A binder for this site on a flavodoxin domain-containing protein from Methanosphaera faces a mixed surface. Charged side chains and asparagines, many on loops, lie beside hydrophobic residues, and any polar group that the binder buries needs a partner to replace the water it loses.

The target sequence: MNIEIRYYTKSGHTQKLAKAIAEELNITAKTIDKPLEKDVDILFLGSSIYGNSIDPAITKFFNNINVNIGLIVNFSTAGSIESTYEQVKELAQLYNIPISSKEFHCPGEFVGMNTGRPNNNDIENIKKFTHNFI

The starting binder, a nanobody: QVQLVESGGGLVQPGGSLRLSCAASGFTFSKYLMTWVRQAPGKGPEWIATITPGGETAYADSTKGRFTISRDNAKNTLYLQMTSLKPEDTALYYCARVGERYLSPGGLAYRGPGTQVTVSS

Predicted structure:
């Protein structure tokens, strides 16, 4: 089974989650600017919201996909409680790519809020979440 | 050597139900994501549902709540339970091993020939 991790991070918080998934699966996480070069069974796709929109880098990533993706599994951090899921789902649907309704979301430290998040408990939780898909 | 063979299609009235099966051989079925795709005449392939080796599922919005994907790893069989069928569900339904070109019209190797579902009065 070919599993890939791609993430966009502005402040490093989504990277913490991506690295936790990578450690649990014993694979490498890559930033969103690295293309997928062969078919993927499961893509763990990470992004963040610290306003009202996901970064255009995510949209560009979808626009450049030229391989088959079996399932997208979303993960995200945000300054508020809102995850990136609905926006990523809209993109996946536009490109006819399967996406899981189960996603991982946790707070990320932002302007005096969510201090220290993601923390060690968040890391353990995403590792447990990751096992649902293997 | 990889073989996928769909069955269970047929003619059904609107509101009816069908259960599709996909018999798999030639690979370790329990290790792969499996998917159902449909193709109506004159249209491109449409993803319906996907199931992981561990049983996690994902569904297209067009069929969510009406269709249920499942697998029996001991029998190497994939299922699609369809309920509340509508005329727009009329299509050739085929299963595929995920990671293959199952959404390409020219895709080969790791999908079945399909089973026809026709929903009509």
């Amino acid at each position: 089974m070919n599993i890939e991790i791609r993430y966009y991070t502005k402040s490093g918080h989504t990277q913490k989650l991506a690295k936790a998934i990578a450690e649990e699966l014993n694979i490498t996480a890559k930033t969103i600017d690295k293309p997928l070069e062969k078919d993927v069974d499961i893509l763990f796709l990470g992004s963040s919201i610290y306003g009202n929109s996901i970064d255009p880098a995510i949209t560009k990533f979808f626009n450049n996909i030229n391989v088959n993706i079996g399932l997208i599994v979303n993960f995200s951090t945000a300054g508020s409680i809102e995850s990136t899921y609905e926006q990523v789902k809209e993109l996946a649907q536009l490109y006819n790519i399967p996406i899981s309704s189960k996603e991982f979301h946790c707070p990320g430290e932002f302007v005096g809020m969510n201090t220290g998040r993601p923390n060690n408990n968040d890391i353990e939780n995403i590792k447990k979440f990751t096992h649902n898909f293997i | 050597q990889v073989q996928l063979v769909e069955s269970g299609g047929g003619l059904v009235q609107p509101g009816g139900s069908l259960r599709l099966s996909c018999a798999a051989s030639g690979f370790t079925f329990s290790k792969y994501l499996m998917t159902w795709v449909r193709q109506a005449p004159g249209k491109g392939p449409e993803w319906i549902a996907t199931i992981t080796p561990g049983g996690e599922t994902a569904y297209a919005d067009s069929t969510k709540g009406r269709f249920t994907i499942s697998r029996d790893n001991a029998k190497n069989t994939l299922y699609l339970q369809m309920t509340s069928l509508k005329p727009e569900d009329t299509a050739l339904y085929y299963c595929a091993r995920v990671g293959e070109r199952y959404l390409s019209p020219g895709g080969l190797a790791y999908r079945g020939p399909g089973t026809q579902v026709t929903v009509s009065s």

Numbering runs sequentially along each chain and follows no antibody scheme. All structures and effects on binding here are a prediction model's presumably sensible estimates, and none has been measured.

At the start, binder L33 lies against target D41 and I42, and binder W47 against target P98. Binder E56 and D61 form salt bridges with target K102 and K89, respectively.

What does L33->W/E100->N, in CDR1 and CDR3, do to the starting design? It lowers predicted affinity. L33 had rested on target D41 and I42, and E100 had a backbone hydrogen bond to target N68, but the mutant cannot be placed reliably. Either the added bulk or the lost charge could be responsible.

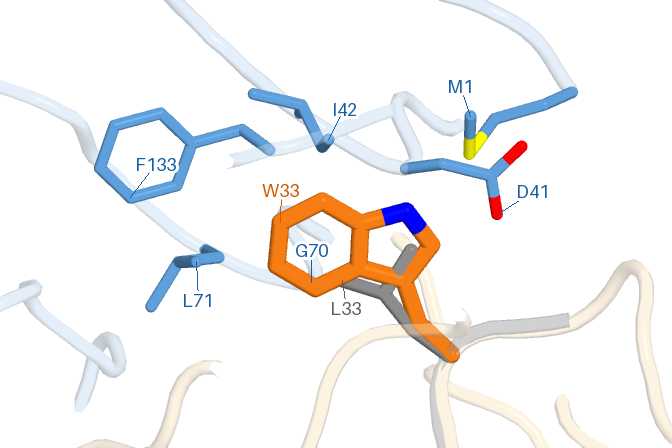
L33->W overlaid on the earlier pose near target D41, I42 and G70, with the old side chain gray, the new one orange and target residues blue. In every panel, a dashed line is a polar contact in that particular model; a bond that most other predictions lack is treated as absent in the text.

How does P105->R in CDR3 fare? Predicted affinity is higher, and this mutant becomes the running best. Proline had no consistent partner, whereas arginine hydrogen-bonds to the backbone of target N63, plausibly because its long side chain brings a donor within reach.

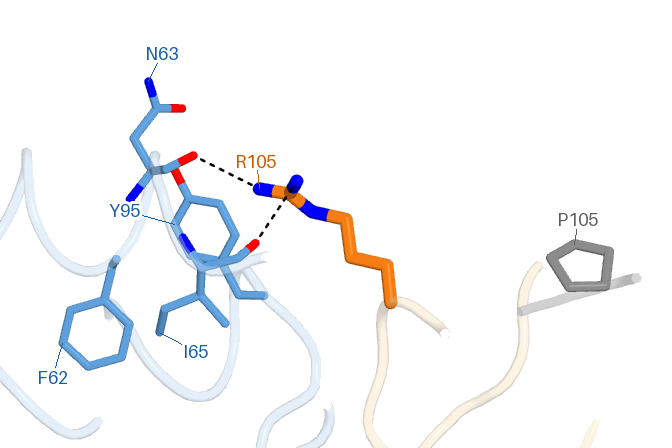
P105->R near target N63, I65 and Y95, with the old binder overlaid on the new pose.

What follows from T50->Q/R101->E, in CDR2 and CDR3? Predicted affinity is much lower. T50 had grazed target G70 and P98, and R101 had a backbone hydrogen bond to target D39. No dependable pose emerges for the mutant, so repulsion from that aspartate and crowding by glutamine are only guesses.

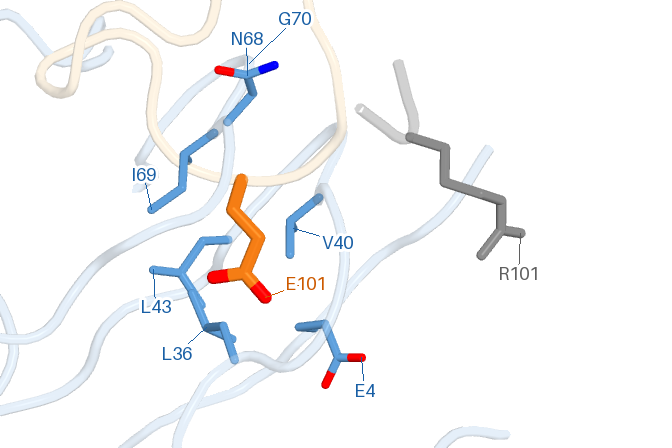
R101->E overlaid on the earlier pose near target V40, N68 and I69.

And R101->G alone? Predicted affinity rises, and glycine is kept. The backbone hydrogen bond to target D39 disappears with no steady replacement, so the contacts do not explain the gain. Glycine may let CDR3 bend with less strain.

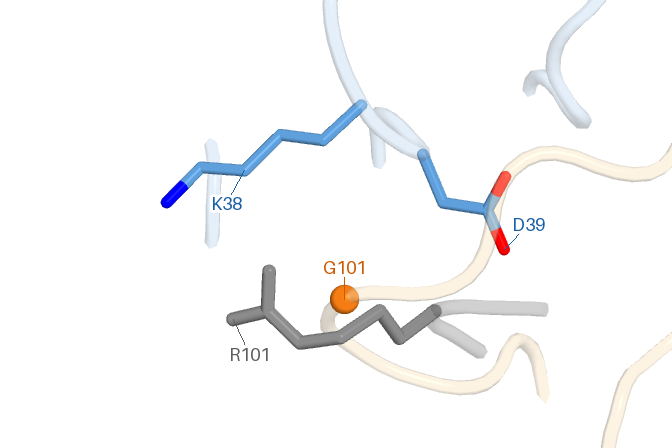
R101->G beside target K38 and D39.

Does L103->P in CDR3 make a difference? Predicted affinity is about the same, so leucine stays. Leucine had brushed target D39, N66 and V67, and proline brushes only N66. New contacts from binder L33 to target L71 and binder V98 to target D41 bring no net benefit.

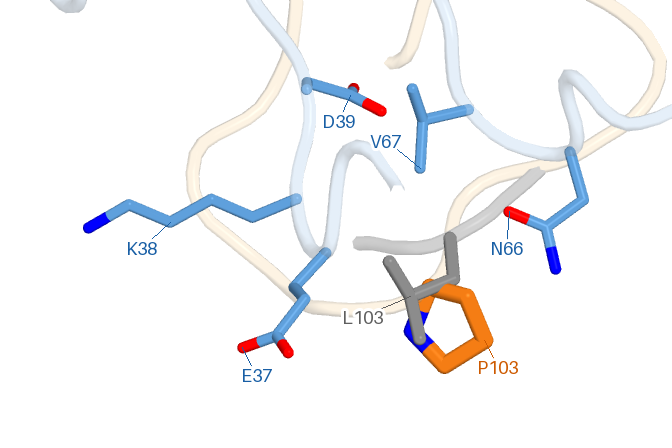
L103->P near target D39, N66 and V67.

What comes of T52->V/Y102->R, in CDR2 and CDR3? The pair gives higher predicted affinity and is carried forward. Valine settles against target F133, which threonine only skimmed. Arginine trades tyrosine's faint touch on target N68 for contact with target E37, and binder V98 meets target D41. Both a nonpolar group beside a ring and a positive charge beside an acid make chemical sense, but their shares cannot be separated.

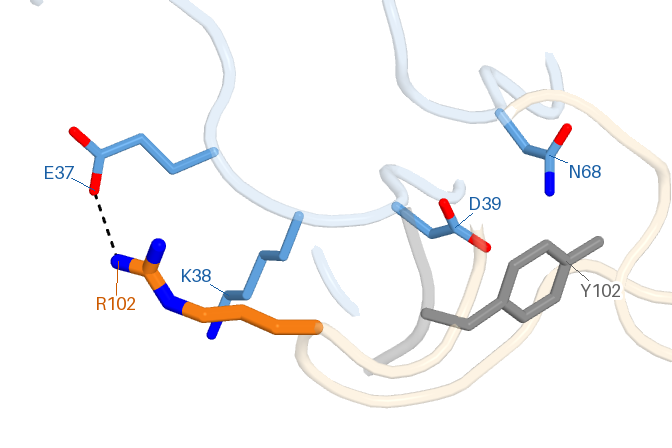
Y102->R near target E37, K38 and N68.

How does V52->A/S104->I, in the same two loops, compare? Its predicted affinity is far lower. Alanine still meets target F133, but isoleucine loses serine's hydrogen bond to target D39 and only grazes target Y95 and I97. The binder shifts, losing backbone hydrogen bonds from its P45 and W47 to target N96 and from its G99 to target D39. The missing hydroxyl is a plausible cause, though neither substitution is isolated.

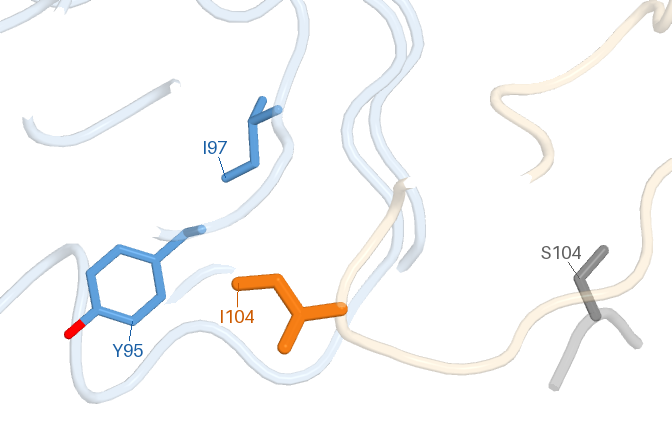
S104->I near target Y95 and I97, with the old binder overlaid on the new pose.

What happens with V98->L, at the start of CDR3? Predicted affinity falls. Leucine retains valine's contacts with target D41 and N68 and adds I69, but backbone hydrogen bonds from binder W47 to target N96 and binder G99 to target D39 are lost. In this version of the loop, the longer side chain may push polar partners apart.

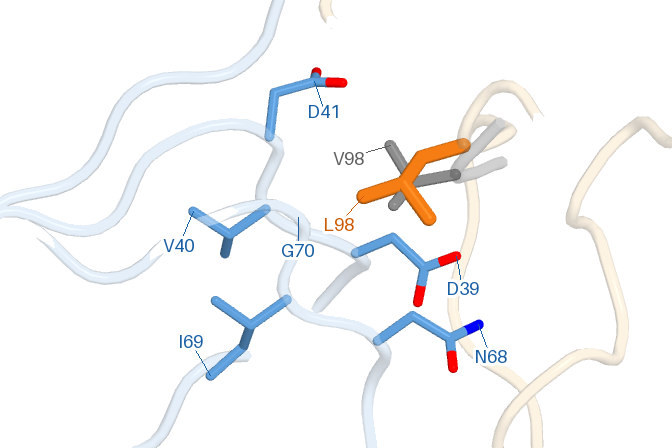
V98->L near target D41, N68 and I69.

How does an exchange of isomers, L33->I in CDR1, turn out? Predicted affinity drops sharply. Leucine in the running best lies against target G70, while isoleucine lies against D41 and I42. Binder P45 and W47 lose their backbone hydrogen bonds to target N96, and binder V98 leaves target D41. Branching nearer the backbone may change how the nanobody sits.

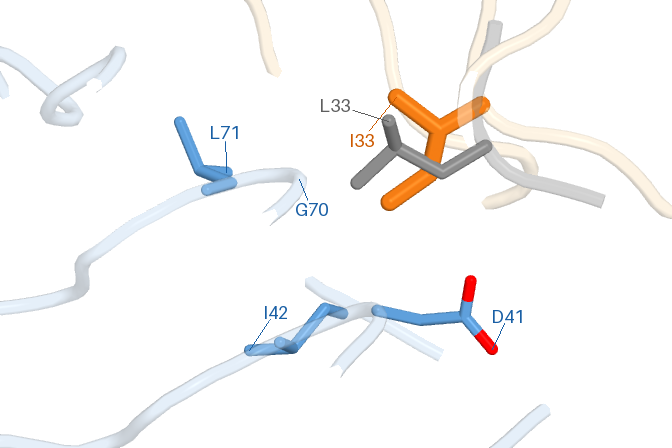
L33->I among target D41, I42, G70 and L71.

What about the CDR3 pair L103->Y/S104->P? Predicted affinity is higher, and both join the running best. Where leucine had no stable contact, tyrosine rests on target D39 and makes backbone hydrogen bonds to D39 and N68. At binder position 104, serine's bond to target D39 gives way to a backbone bond to N68. Binder G101 also pairs backbone to backbone with target D39, and binder R102 bonds to target N66, although binder G99 loses target D39 and binder E56 loses its packing against target K102. Proline's rigidity may help arrange this network.

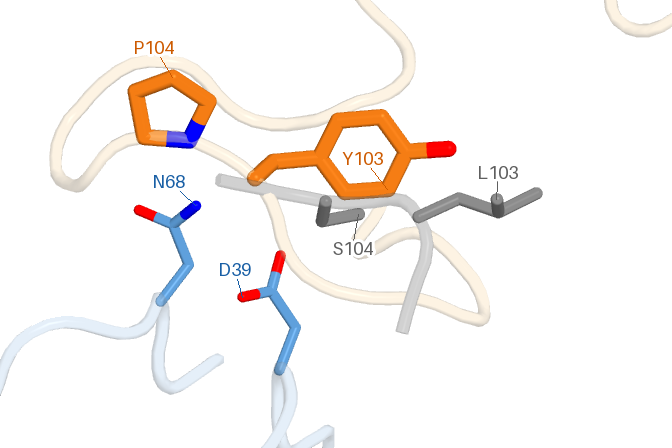
L103->Y/S104->P near target D39 and N68, with the old binder overlaid on the new pose.

How does V98->L behave in this altered loop? It leaves predicted affinity essentially unchanged, and valine stays. Leucine contacts target D41 in place of D39. Binder P45 and W47 lose their bonds to target N96 without evident cost, so those bonds alone probably do not decide the outcome.

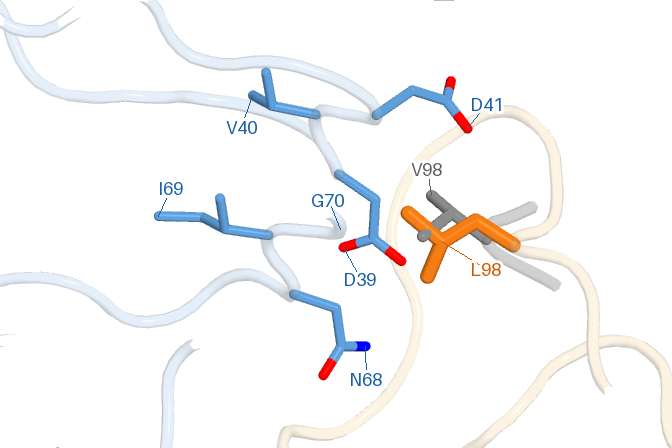
V98->L near target D39, V40 and D41.

What is the effect of L33->R in CDR1? Predicted affinity is far lower. Leucine had covered target G70, and the mutant finds no trustworthy placement. Arginine probably brings too much length, or a charge that is costly to bury, to a close-fitting spot.

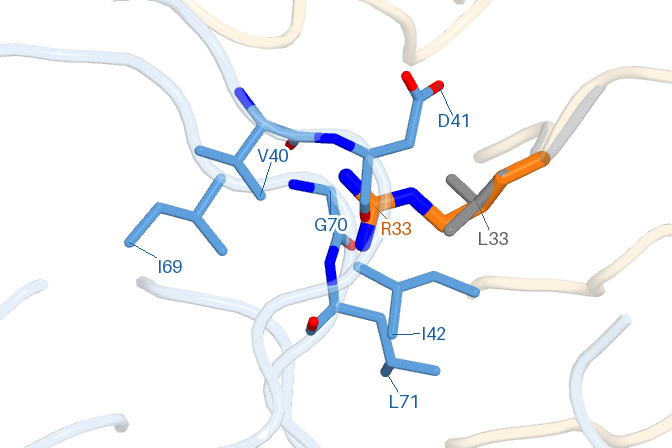
L33->R overlaid on the earlier pose near target D41, G70 and L71.

Does E100->Q, an acid turned into an amide in CDR3, matter? It lowers predicted affinity greatly. Glutamate only brushes target K38, and glutamine brushes K38 and D41. Nearby, however, binder R102 loses target N66 and V67, and binder Y103 loses its backbone bond to target D39, while binder G107 gains one to target N68. The acid may help organize the loop despite making little contact itself.

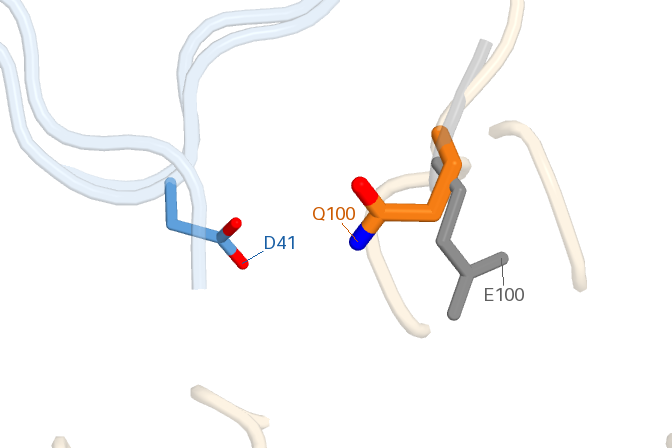
E100->Q beside target D41.

Where does R102->Y/P104->G, both in CDR3, lead? To much lower predicted affinity. Arginine had hydrogen-bonded to target N66 and the E37 backbone while lying along K38 and V67, and proline had a backbone bond to target N68. Neither replacement holds a steady contact, and binder G101 and Y103 lose their backbone bonds to the target, suggesting that this stretch comes loose.

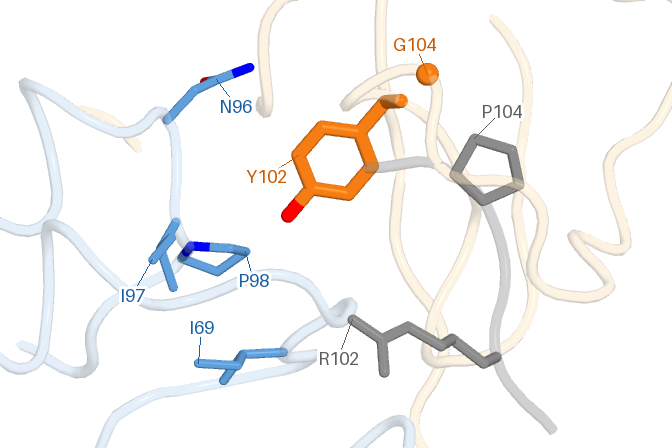
R102->Y/P104->G near target I69, N96 and P98, with the old binder overlaid on the new pose.

What does R102->Y do by itself? Predicted affinity is lower. Tyrosine lies against target N66 and V67 without arginine's hydrogen bonds, and bonds from binder W47 to target N96 and binder R105 to the target Y95 backbone also go. The drop is smaller than for the preceding pair, which suggests that replacing binder P104 with flexible glycine adds its own cost.

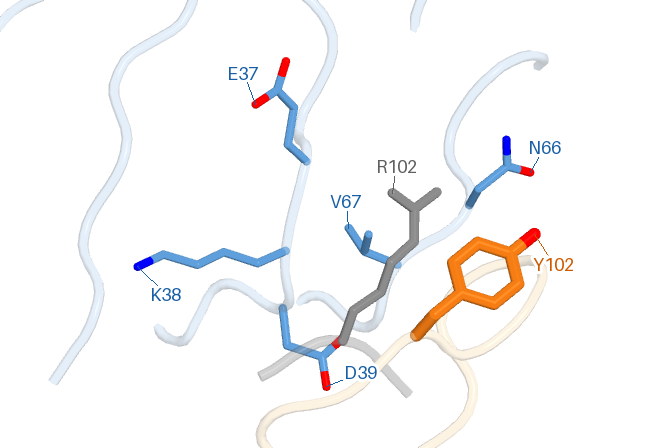
R102->Y near target E37, N66 and V67.

How does V52->T/Y103->S, in CDR2 and CDR3, perform? Predicted affinity holds roughly level, and neither is adopted. Threonine keeps contact with target F133 and hydrogen-bonds to its backbone. Serine keeps the backbone bond to target D39, loses that to N68, and replaces tyrosine's packing with another hydrogen bond to D39. A ring therefore seems dispensable here, at least in this pairing.

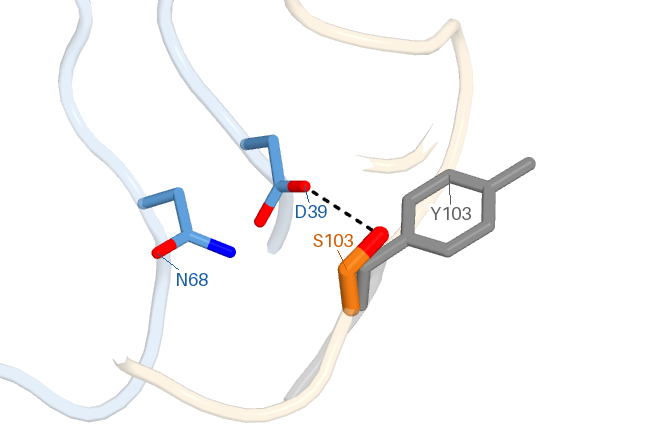
Y103->S near target D39 and N68.

What does L108->Y, late in CDR3, bring? Higher predicted affinity, making this the running best. Both side chains lie against target N68, while binder V98 gains target V40 and binder R105 loses target N66. A flat ring may cover the asparagine's amide better, though the contacts alone do not establish that.

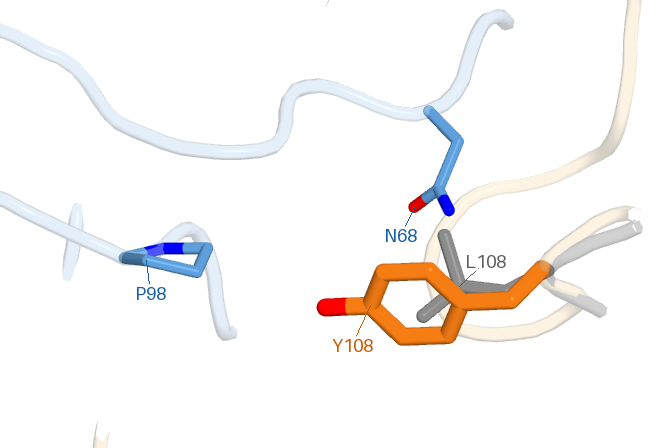
L108->Y near target N68 and P98.

What results from V98->L/G107->S in CDR3? Predicted affinity shows no clear change, and the running best stands. Leucine keeps target D39 and exchanges V40 for D41 and N68. Serine makes a backbone hydrogen bond to target N68, which glycine only skimmed. The added contacts may merely repay the cost of displacing water.

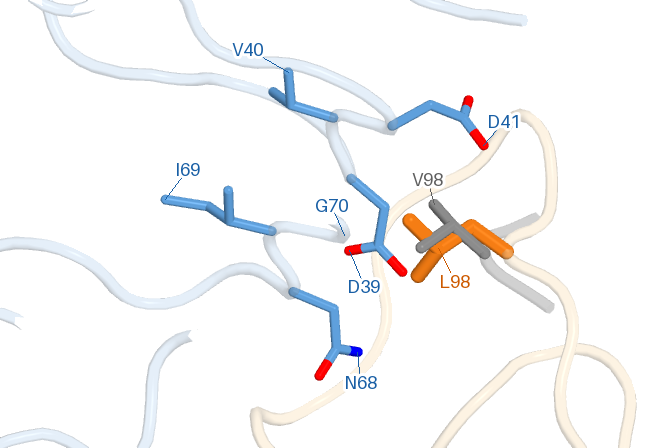
V98->L near target D39, D41 and N68.

The overall best design carries T52->V/R101->G/Y102->R/L103->Y/S104->P/P105->R/L108->Y. Its predicted affinity is far higher than the starting design's, and its interface is modelled with confidence.

Its sequence: QVQLVESGGGLVQPGGSLRLSCAASGFTFSKYLMTWVRQAPGKGPEWIATIVPGGETAYADSTKGRFTISRDNAKNTLYLQMTSLKPEDTALYYCARVGEGRYPRGGYAYRGPGTQVTVSS

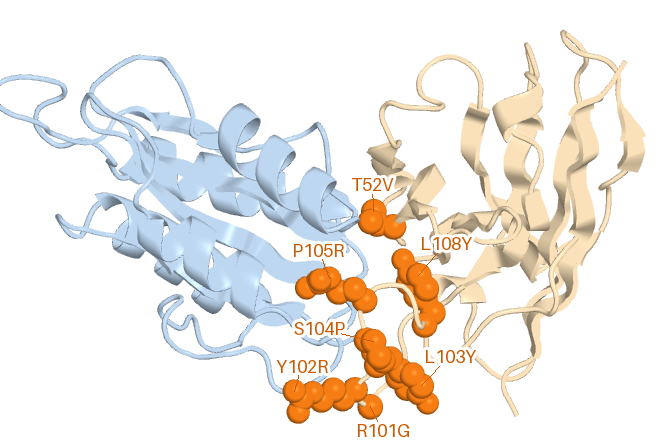
The whole final complex, with the target pale blue, the binder pale orange and side chains that differ from the start as orange spheres.

The predictions favor a binder whose CDR3 fits the target loops around D39 and N68, largely through backbone hydrogen bonds. On the binder, that means glycine at 101, proline at 104 and glutamate at 100, all plausibly shaping the loop. They also favor arginine at 102 for target N66 and V67, arginine at 105 along target I65 and Y95, and tyrosine at 108 against target N68. Binder positions 52 and 103 look more tolerant, with threonine and serine together matching valine and tyrosine.

Outside CDR3, the favored binder keeps L33 against target G70. Its P45 and W47 bond to target N96, and its E56 and D61 pair with target K102 and K89, though no substitution tests these binder positions. The predictions argue against isoleucine or arginine at binder position 33, glutamine at 100 and tyrosine at 102, and they offer no reason to enlarge binder V98 to leucine. Tryptophan at 33, glutamine at 50, alanine at 52, asparagine at 100, glutamate at 101 and isoleucine or glycine at 104 also warrant caution, although each accompanies lower predicted affinity only as part of a pair.